Side-chain replacements in a nanobody against a sigma-70 region 4 protein

Target, an RNA polymerase sigma-70 region 4 domain-containing protein from Negativicoccus succinicivorans: MIKCNRQARAELEGLREMNARIDALIMDREKLAARATSLARPLSEPVSGTRQSDIANAAAKLVDMGREIDRTIDEYYERKDQILEKINALSDARYRLLLSWYYVQTERLTLEEVADKMGYHHQSLRRLHVLALDAYQKKHFS

Starting nanobody: QVQLVETGGGLVQPGGSLRLSCTASGFTLSSDDTTWYRQAPGKQRELVAVIMKVGGIPNYTDSVRGRFTISRDNTKNMVYLQMNSLKPEDTAVYYCNVFSSSSWGQGTQVTVSS

The predicted pose of the binder on its target:
């Protein structure tokens, strides 16, 4: 009773968190790339040992961040495919639509925005959300 | 940028049938969820049916379940709404849209009257 849909919540929220993490990693890498461009001034100026070390460190970090982004994107799409298959196994069409639109779409909507798109009052959608999570939990974690 | 065109509306008697069509230019309908909505005079636009991108899985609002069928023809880039056993309460302008779009077509009028 107490943990009726805890595993379902963790799995589905985990997908939203991975999507958000990818956005954050890309933003952080873009910021570092901008700093690295500022450090790499025109060749007409001498490059000091400290500046050259800073440039090399930034370049190495950009490579590392790029690899992490690629790895996270690959994991995200694999997890997304698995979760979509699990959502589509649910028998109630309302549950499938809600969970797909809230958890799986790349654009992260609020529950209120999903309710608006589905034509539900916000309170009714919140109840439907609990029911959808309970069904997912029962189907895939019982 | 997505442009949606709804066709197939008309005047029909209670118990009759109509088939609505949704087509899009500049967009592949199978790449997103496609939804039919309707708006009756003085009411808010409401969801009628959805066909999911993955697997073509349909979803229907309760008032049309068993009477309406949503389907997709990927080779023609069209989505259909087959409406059977029509009732006066189904009278509305019908619109299709995709999840990623906030732009609306002109819709197609369905009128169910004796």
């Amino acid at each position: 009773m107490i943990k009726c849909n805890r595993q379902a919540r963790a799995e589905l929220e985990g997908l939203r968190e991975m999507n958000a993490r990818i956005d954050a990693l890309i933003m952080d890498r873009e910021k570092l790339a901008a700093r690295a461009t500022s450090l790499a001034r025109p060749l007409s100026e001498p490059v000091s040992g400290t500046r050259q070390s800073d440039i090399a460190n930034a370049a190495a970090k950009l490579v590392d961040m790029g690899r992490e982004i690629d790895r996270t994107i690959d994991e995200y799409y694999e997890r997304k495919d698995q979760i979509l298959e699990k959502i589509n196994a649910l028998s109630d069409a309302r549950y499938r639509l809600l969970l797909s639109w809230y958890y799986v779409q790349t654009e992260r909507l609020t529950l209120e925005e999903v309710a608006d798109k589905m034509g539900y009052h916000h309170q009714s959608l919140r109840r439907l959300h609990v029911l959808a999570l309970d069904a997912y939990q029962k189907k895939h974690f019982s | 940028q997505v442009q949606l065109v709804e066709t197939g509306g008309g005047l029909v008697q209670p118990g009759g049938s109509l088939r609505l069509s949704c087509t899009a230019s500049g967009f592949t309908l199978s790449s997103d969820d496609t939804t039919w909505y309707r708006q009756a005079p003085g009411k808010q636009r409401e969801l009628v049916a959805v066909i999911m991108k993955v697997g073509g899985i349909p979803n229907y609002t309760d008032s049309v379940r068993g009477r309406f069928t949503i389907s997709r023809d990927n080779t023609k880039n069209m989505v259909y709404l087959q409406m059977n056993s029509l009732k006066p309460e189904d009278t509305a302008v019908y619109y299709c849209n995709v999840f990623s779009s906030s732009s609306w077509g002109q819709g197609t009028q369905v009128t169910v009257s004796s």

The site was a largely helical surface. Target L97 and W101 formed a hydrophobic center, with L84, N88, A93 and R96 to one side and Q105, L109, K117 and M118 to the other. The binder engaged it through all three CDRs and framework residues Y37 and L47.

All structures and binding effects were computed, and none was measured. Numbering is sequential along each chain and follows no antibody scheme. Every replacement was in the binder, and each mutant was compared with the parent sequence, the best design at that point.

Mutant 1. The F99I replacement in CDR3 reduced predicted affinity for the target. F99 had rested against target W101, Q105, L109 and K117, with a hydrogen bond from its backbone to K117. The mutant could not be placed reliably, so its contacts offered no explanation.

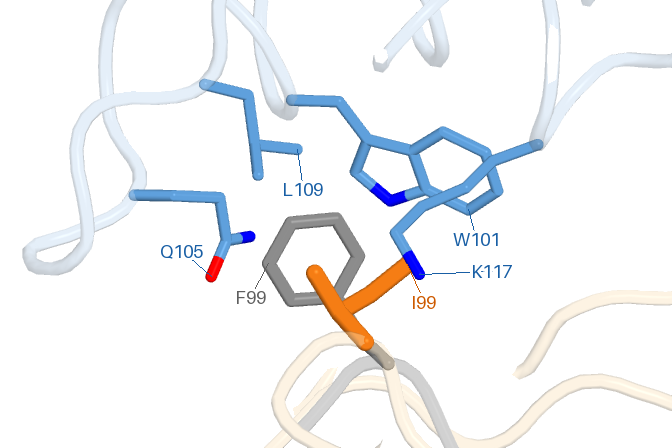
F99I beside target W101, Q105, L109 and K117, with the old side chain gray, the new one orange and target residues blue. Only one of the repeated predictions is pictured each time, with dashes for its possible hydrogen bonds; the text goes by what most predictions agree on, which may be fewer bonds.

Mutant 2. I57E in CDR2 seemed to diminish computed affinity. I57 had lain against target N88 and R96. Glutamate might in principle pair with that arginine, but no dependable binding geometry emerged, and losing a nonpolar side chain may have cost more.

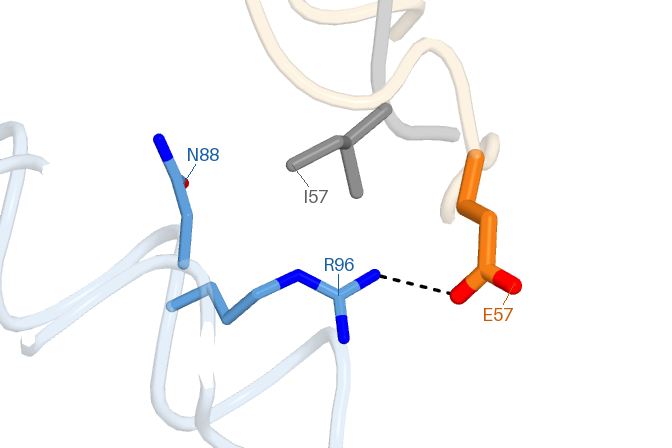
I57E beside target N88 and R96.

Mutant 3. For D33S in CDR1 with I57V in CDR2, predicted binding was sharply down. D33 had hydrogen-bonded to target W101, and I57 had met target N88 and R96. Both side chains became shorter, but the modelled complex was uncertain, and this mutant alone could not separate their effects.

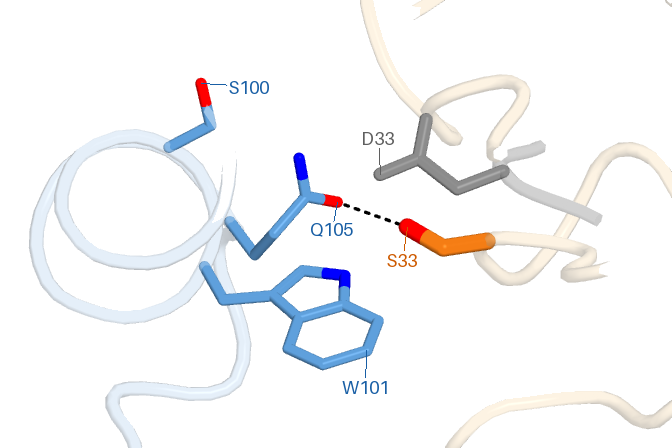
D33S with target S100, W101 and Q105.

Mutant 4. The binder bearing D33S alone was predicted to stick far worse than the parent sequence, again without a reliable placement. This replacement was therefore enough for a large loss. Serine, shorter and uncharged, probably could not reproduce the aspartate's hydrogen bond to target W101.

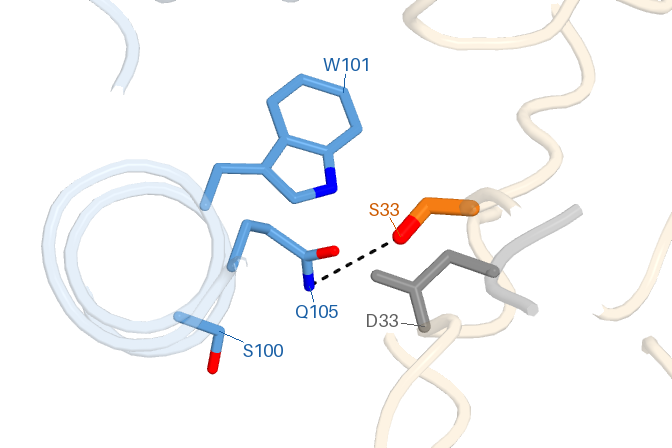
D33S near target S100, W101 and Q105.

Mutant 5. The I57Q replacement reduced expected affinity. Where isoleucine had fitted against target N88 and R96, glutamine only grazed N88. Together with I57E, this suggested that a flexible polar side chain suited the position poorly, whether charged or not.

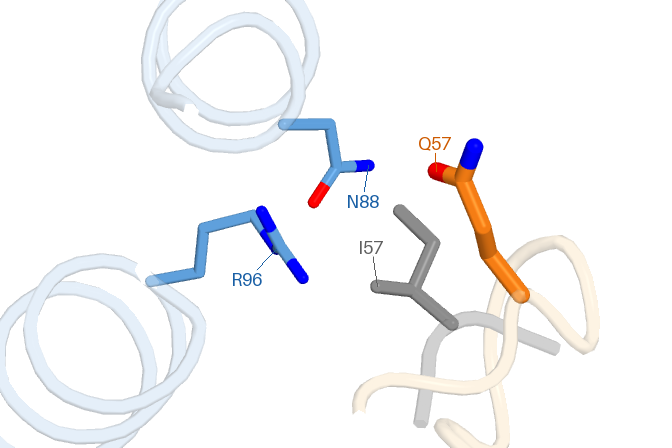
I57Q beside target N88 and R96.

Mutant 6. V54W in CDR2 seemed to enhance predicted affinity and was carried forward. Valine had scarcely reached target L84 and N88, whereas tryptophan settled against both. Covering the leucine with a broad indole plausibly outweighed the loss of binder I57's contact with target N88.

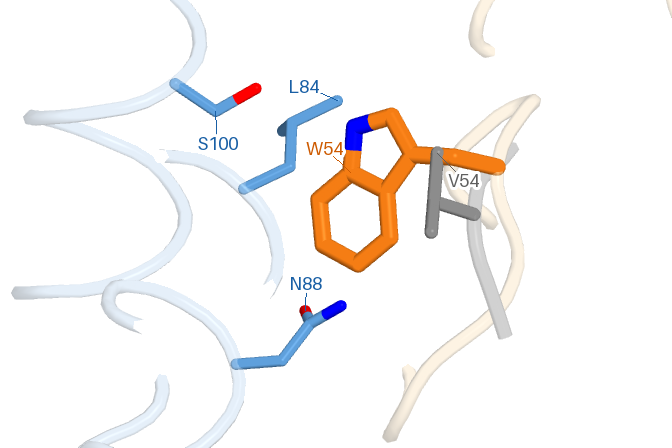
V54W with target L84, N88 and S100.

Mutant 7. For F99I, now alongside W54, computed binding was down. Isoleucine kept the phenylalanine's target partners and the backbone hydrogen bond, while target W101 gained contact with binder T35 and lost it with L47. An aromatic ring may have fitted better, but the contacts did not clearly explain the drop.

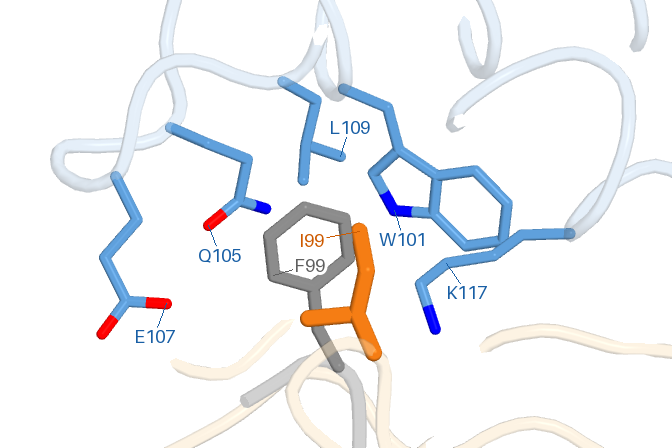
F99I among target W101, Q105, E107, L109 and K117.

Mutant 8. The binder bearing N59Y in CDR2 was predicted to stick far better than the parent sequence, and succeeded it. N59 had touched target A93 and L97 and hydrogen-bonded to the A93 backbone. Tyrosine gave up that bond, kept both neighbors and added target R94, suggesting that wider coverage of the helix was worth more. Target W101 again exchanged binder L47 for T35.

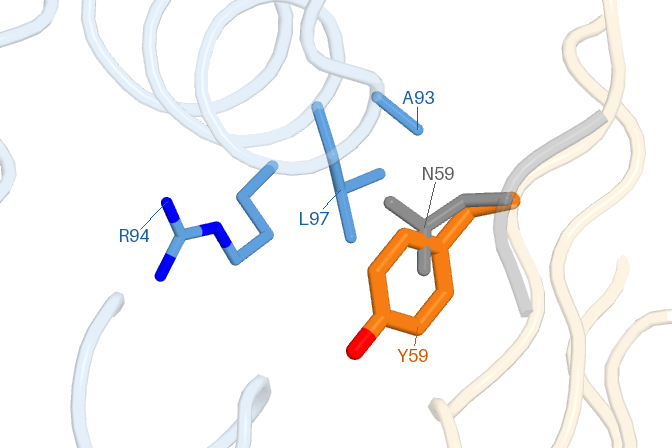
N59Y beside target A93, R94 and L97.

Mutant 9. The D33W replacement greatly reduced predicted affinity. D33 by now hydrogen-bonded to both target W101 and Q105. Tryptophan lay against target S100, W101 and Q105 but bonded only to Q105. The added surface apparently could not make up for the lost bond or charge.

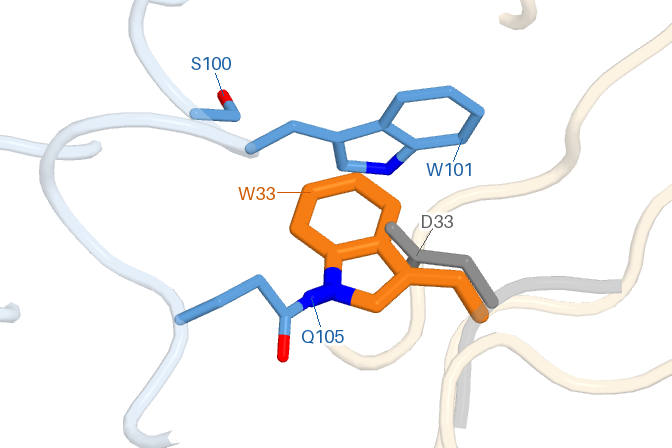
D33W with target S100, W101 and Q105.

Mutant 10. G56R in CDR2 with F99I seemed to leave computed affinity intact, and the pair was not kept. Arginine leaned on target N88, which glycine had only brushed, and binder W54 reached target K80. I99 lost target Q105 but retained the other contacts. A gain and a loss may have cancelled.

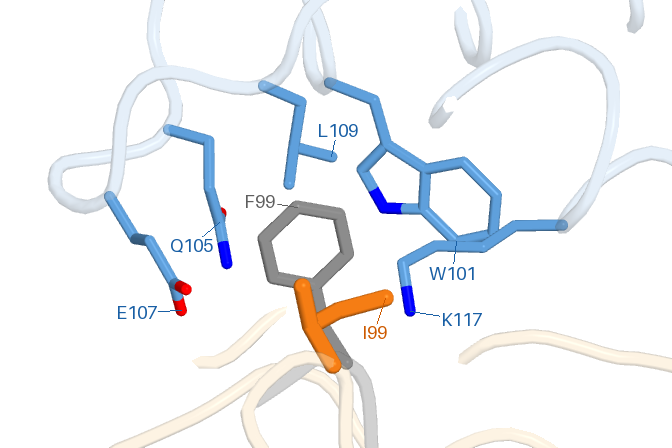
F99I with target W101, Q105, E107, L109 and K117.

Mutant 11. For D33Y, predicted binding was steeply down. Tyrosine touched target W101 and Q105 and, like tryptophan, preserved only the Q105 hydrogen bond. This again pointed to a need for the small carboxylate and its bond to W101.

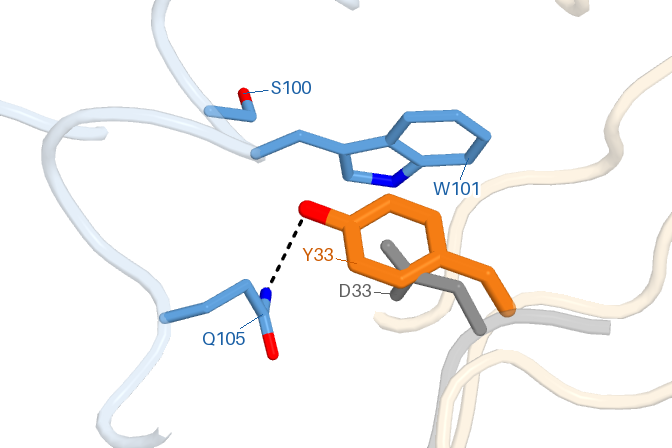
D33Y near target S100, W101 and Q105.

Mutant 12. The binder bearing S100I in CDR3 was expected to stick about as well as the parent sequence, which stayed unchanged. Serine and isoleucine both made only glancing contact with target E107, so the added hydrophobic surface probably had little to cover.

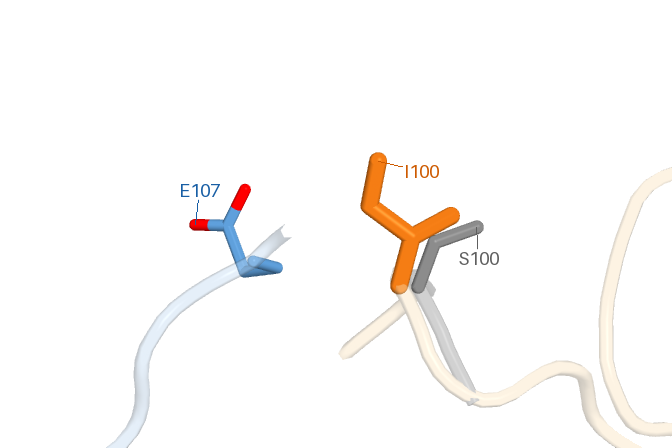
Binder S100I beside target E107.

Mutant 13. The G56N and F99I replacements together enhanced predicted affinity, and both were carried forward. Position 56 went from skimming target N88 to resting on L84, while I99 again lost only target Q105. Binder K53 gained a hydrogen bond to target T106, and W54 spread onto target Y77 and K80, suggesting that CDR2 had resettled. Comparison with mutant 10 favored asparagine over arginine at 56, but neither replacement was tested alone in this parent sequence.

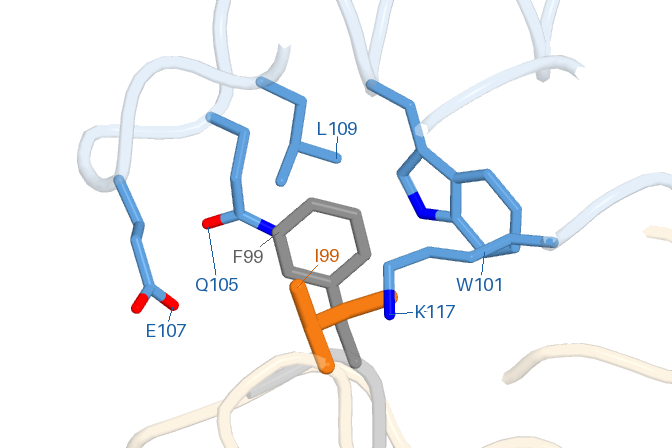
F99I near target W101, Q105, E107, L109 and K117.

Mutant 14. T35F in CDR1 with I57Y seemed to diminish modelled affinity severely. Position 35 still met target W101, position 57 still met target N88, and binder Y37 gained packing against target K117. These contacts did not explain the loss, although either new ring could have crowded the interface.

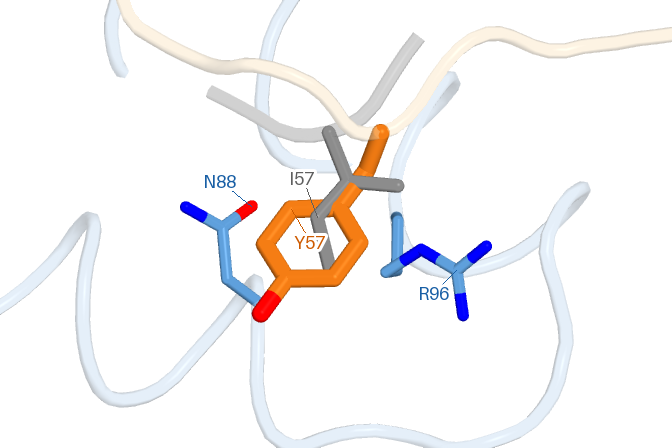
I57Y beside target N88 and R96.

Mutant 15. For G55I in CDR2, computed binding was down. Glycine had made no lasting contact, whereas isoleucine reached target L84 and N88. However, binder K53 lost its bond to target T106, and N56 left target L84. Glycine may have permitted a loop shape that positioned both neighbors.

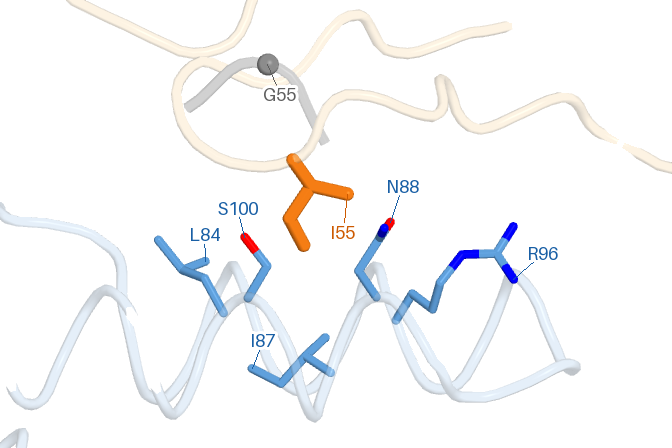
G55I with target L84, I87, N88, R96 and S100, the old binder overlaid on the new pose.

Mutant 16. The binder bearing K53L in CDR2 was predicted to stick worse than the parent sequence. Lysine had hydrogen-bonded to T106 in a target loop. Leucine, shorter and without a side-chain donor, found no consistent partner, which probably accounted for the decline.

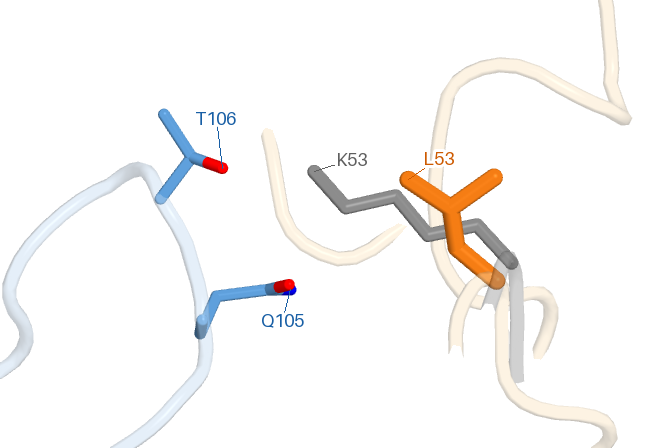
K53L beside target Q105 and T106.

Mutant 17. The D33T and W54F replacements greatly reduced predicted affinity. Threonine touched target W101 but made neither of the aspartate's hydrogen bonds. Phenylalanine held target K80 and L84 but lost Y77. Binder N56 also left target L84, while M52 and I99 gained target W101 and E107, respectively. Earlier results made D33T the likelier cause, though neither replacement was isolated.

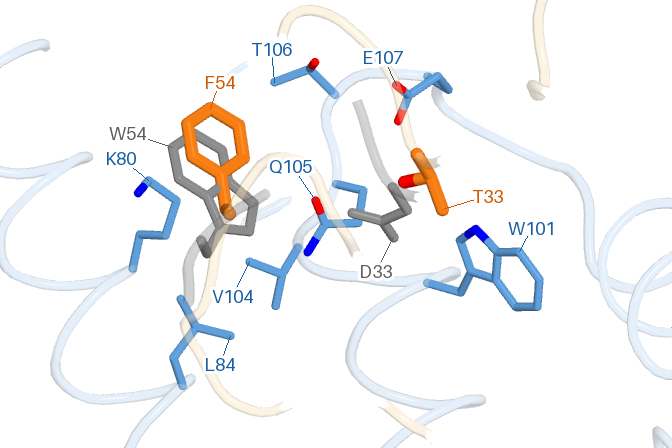
W54F and D33T with target residues including K80, L84, W101 and Q105.

The best design was mutant 13, carrying V54W, G56N, N59Y and F99I. It was predicted to bind far better than the starting nanobody, with a confidently modelled interface.

Final sequence: QVQLVETGGGLVQPGGSLRLSCTASGFTLSSDDTTWYRQAPGKQRELVAVIMKWGNIPYYTDSVRGRFTISRDNTKNMVYLQMNSLKPEDTAVYYCNVISSSSWGQGTQVTVSS

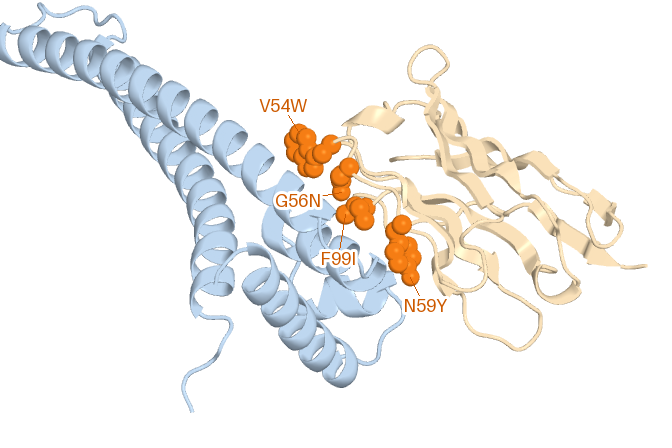
The whole final complex, with the target pale blue, the binder pale orange and side chains that differ from the start as orange spheres.

The predictions favored a polar anchor combined with broad aromatic contacts from CDR2. The anchor was binder D33, hydrogen-bonded to target W101 and Q105, with binder T35, V50 and M52 covering the hydrophobic center. Tyrosine at 59 suited target A93, R94 and L97, and tryptophan at 54 suited target Y77, K80 and L84. Around them, the preferred CDR2 had lysine at 53 to reach target T106, glycine at 55, asparagine at 56 and isoleucine at 57. Binder Y37 and the backbone at 99 held target K117. Isoleucine at 99 lost to phenylalanine as a single replacement and was favored only in company with N56.

The predictions argued most strongly against replacing D33, whether with a small hydroxyl or a large aromatic side chain. They also disfavored glutamate or glutamine at 57, leucine at 53, isoleucine at 55, and aromatic rings at 35 and 57 together. Extra contact tended not to help when it cost the hydrogen bond to target W101 or T106.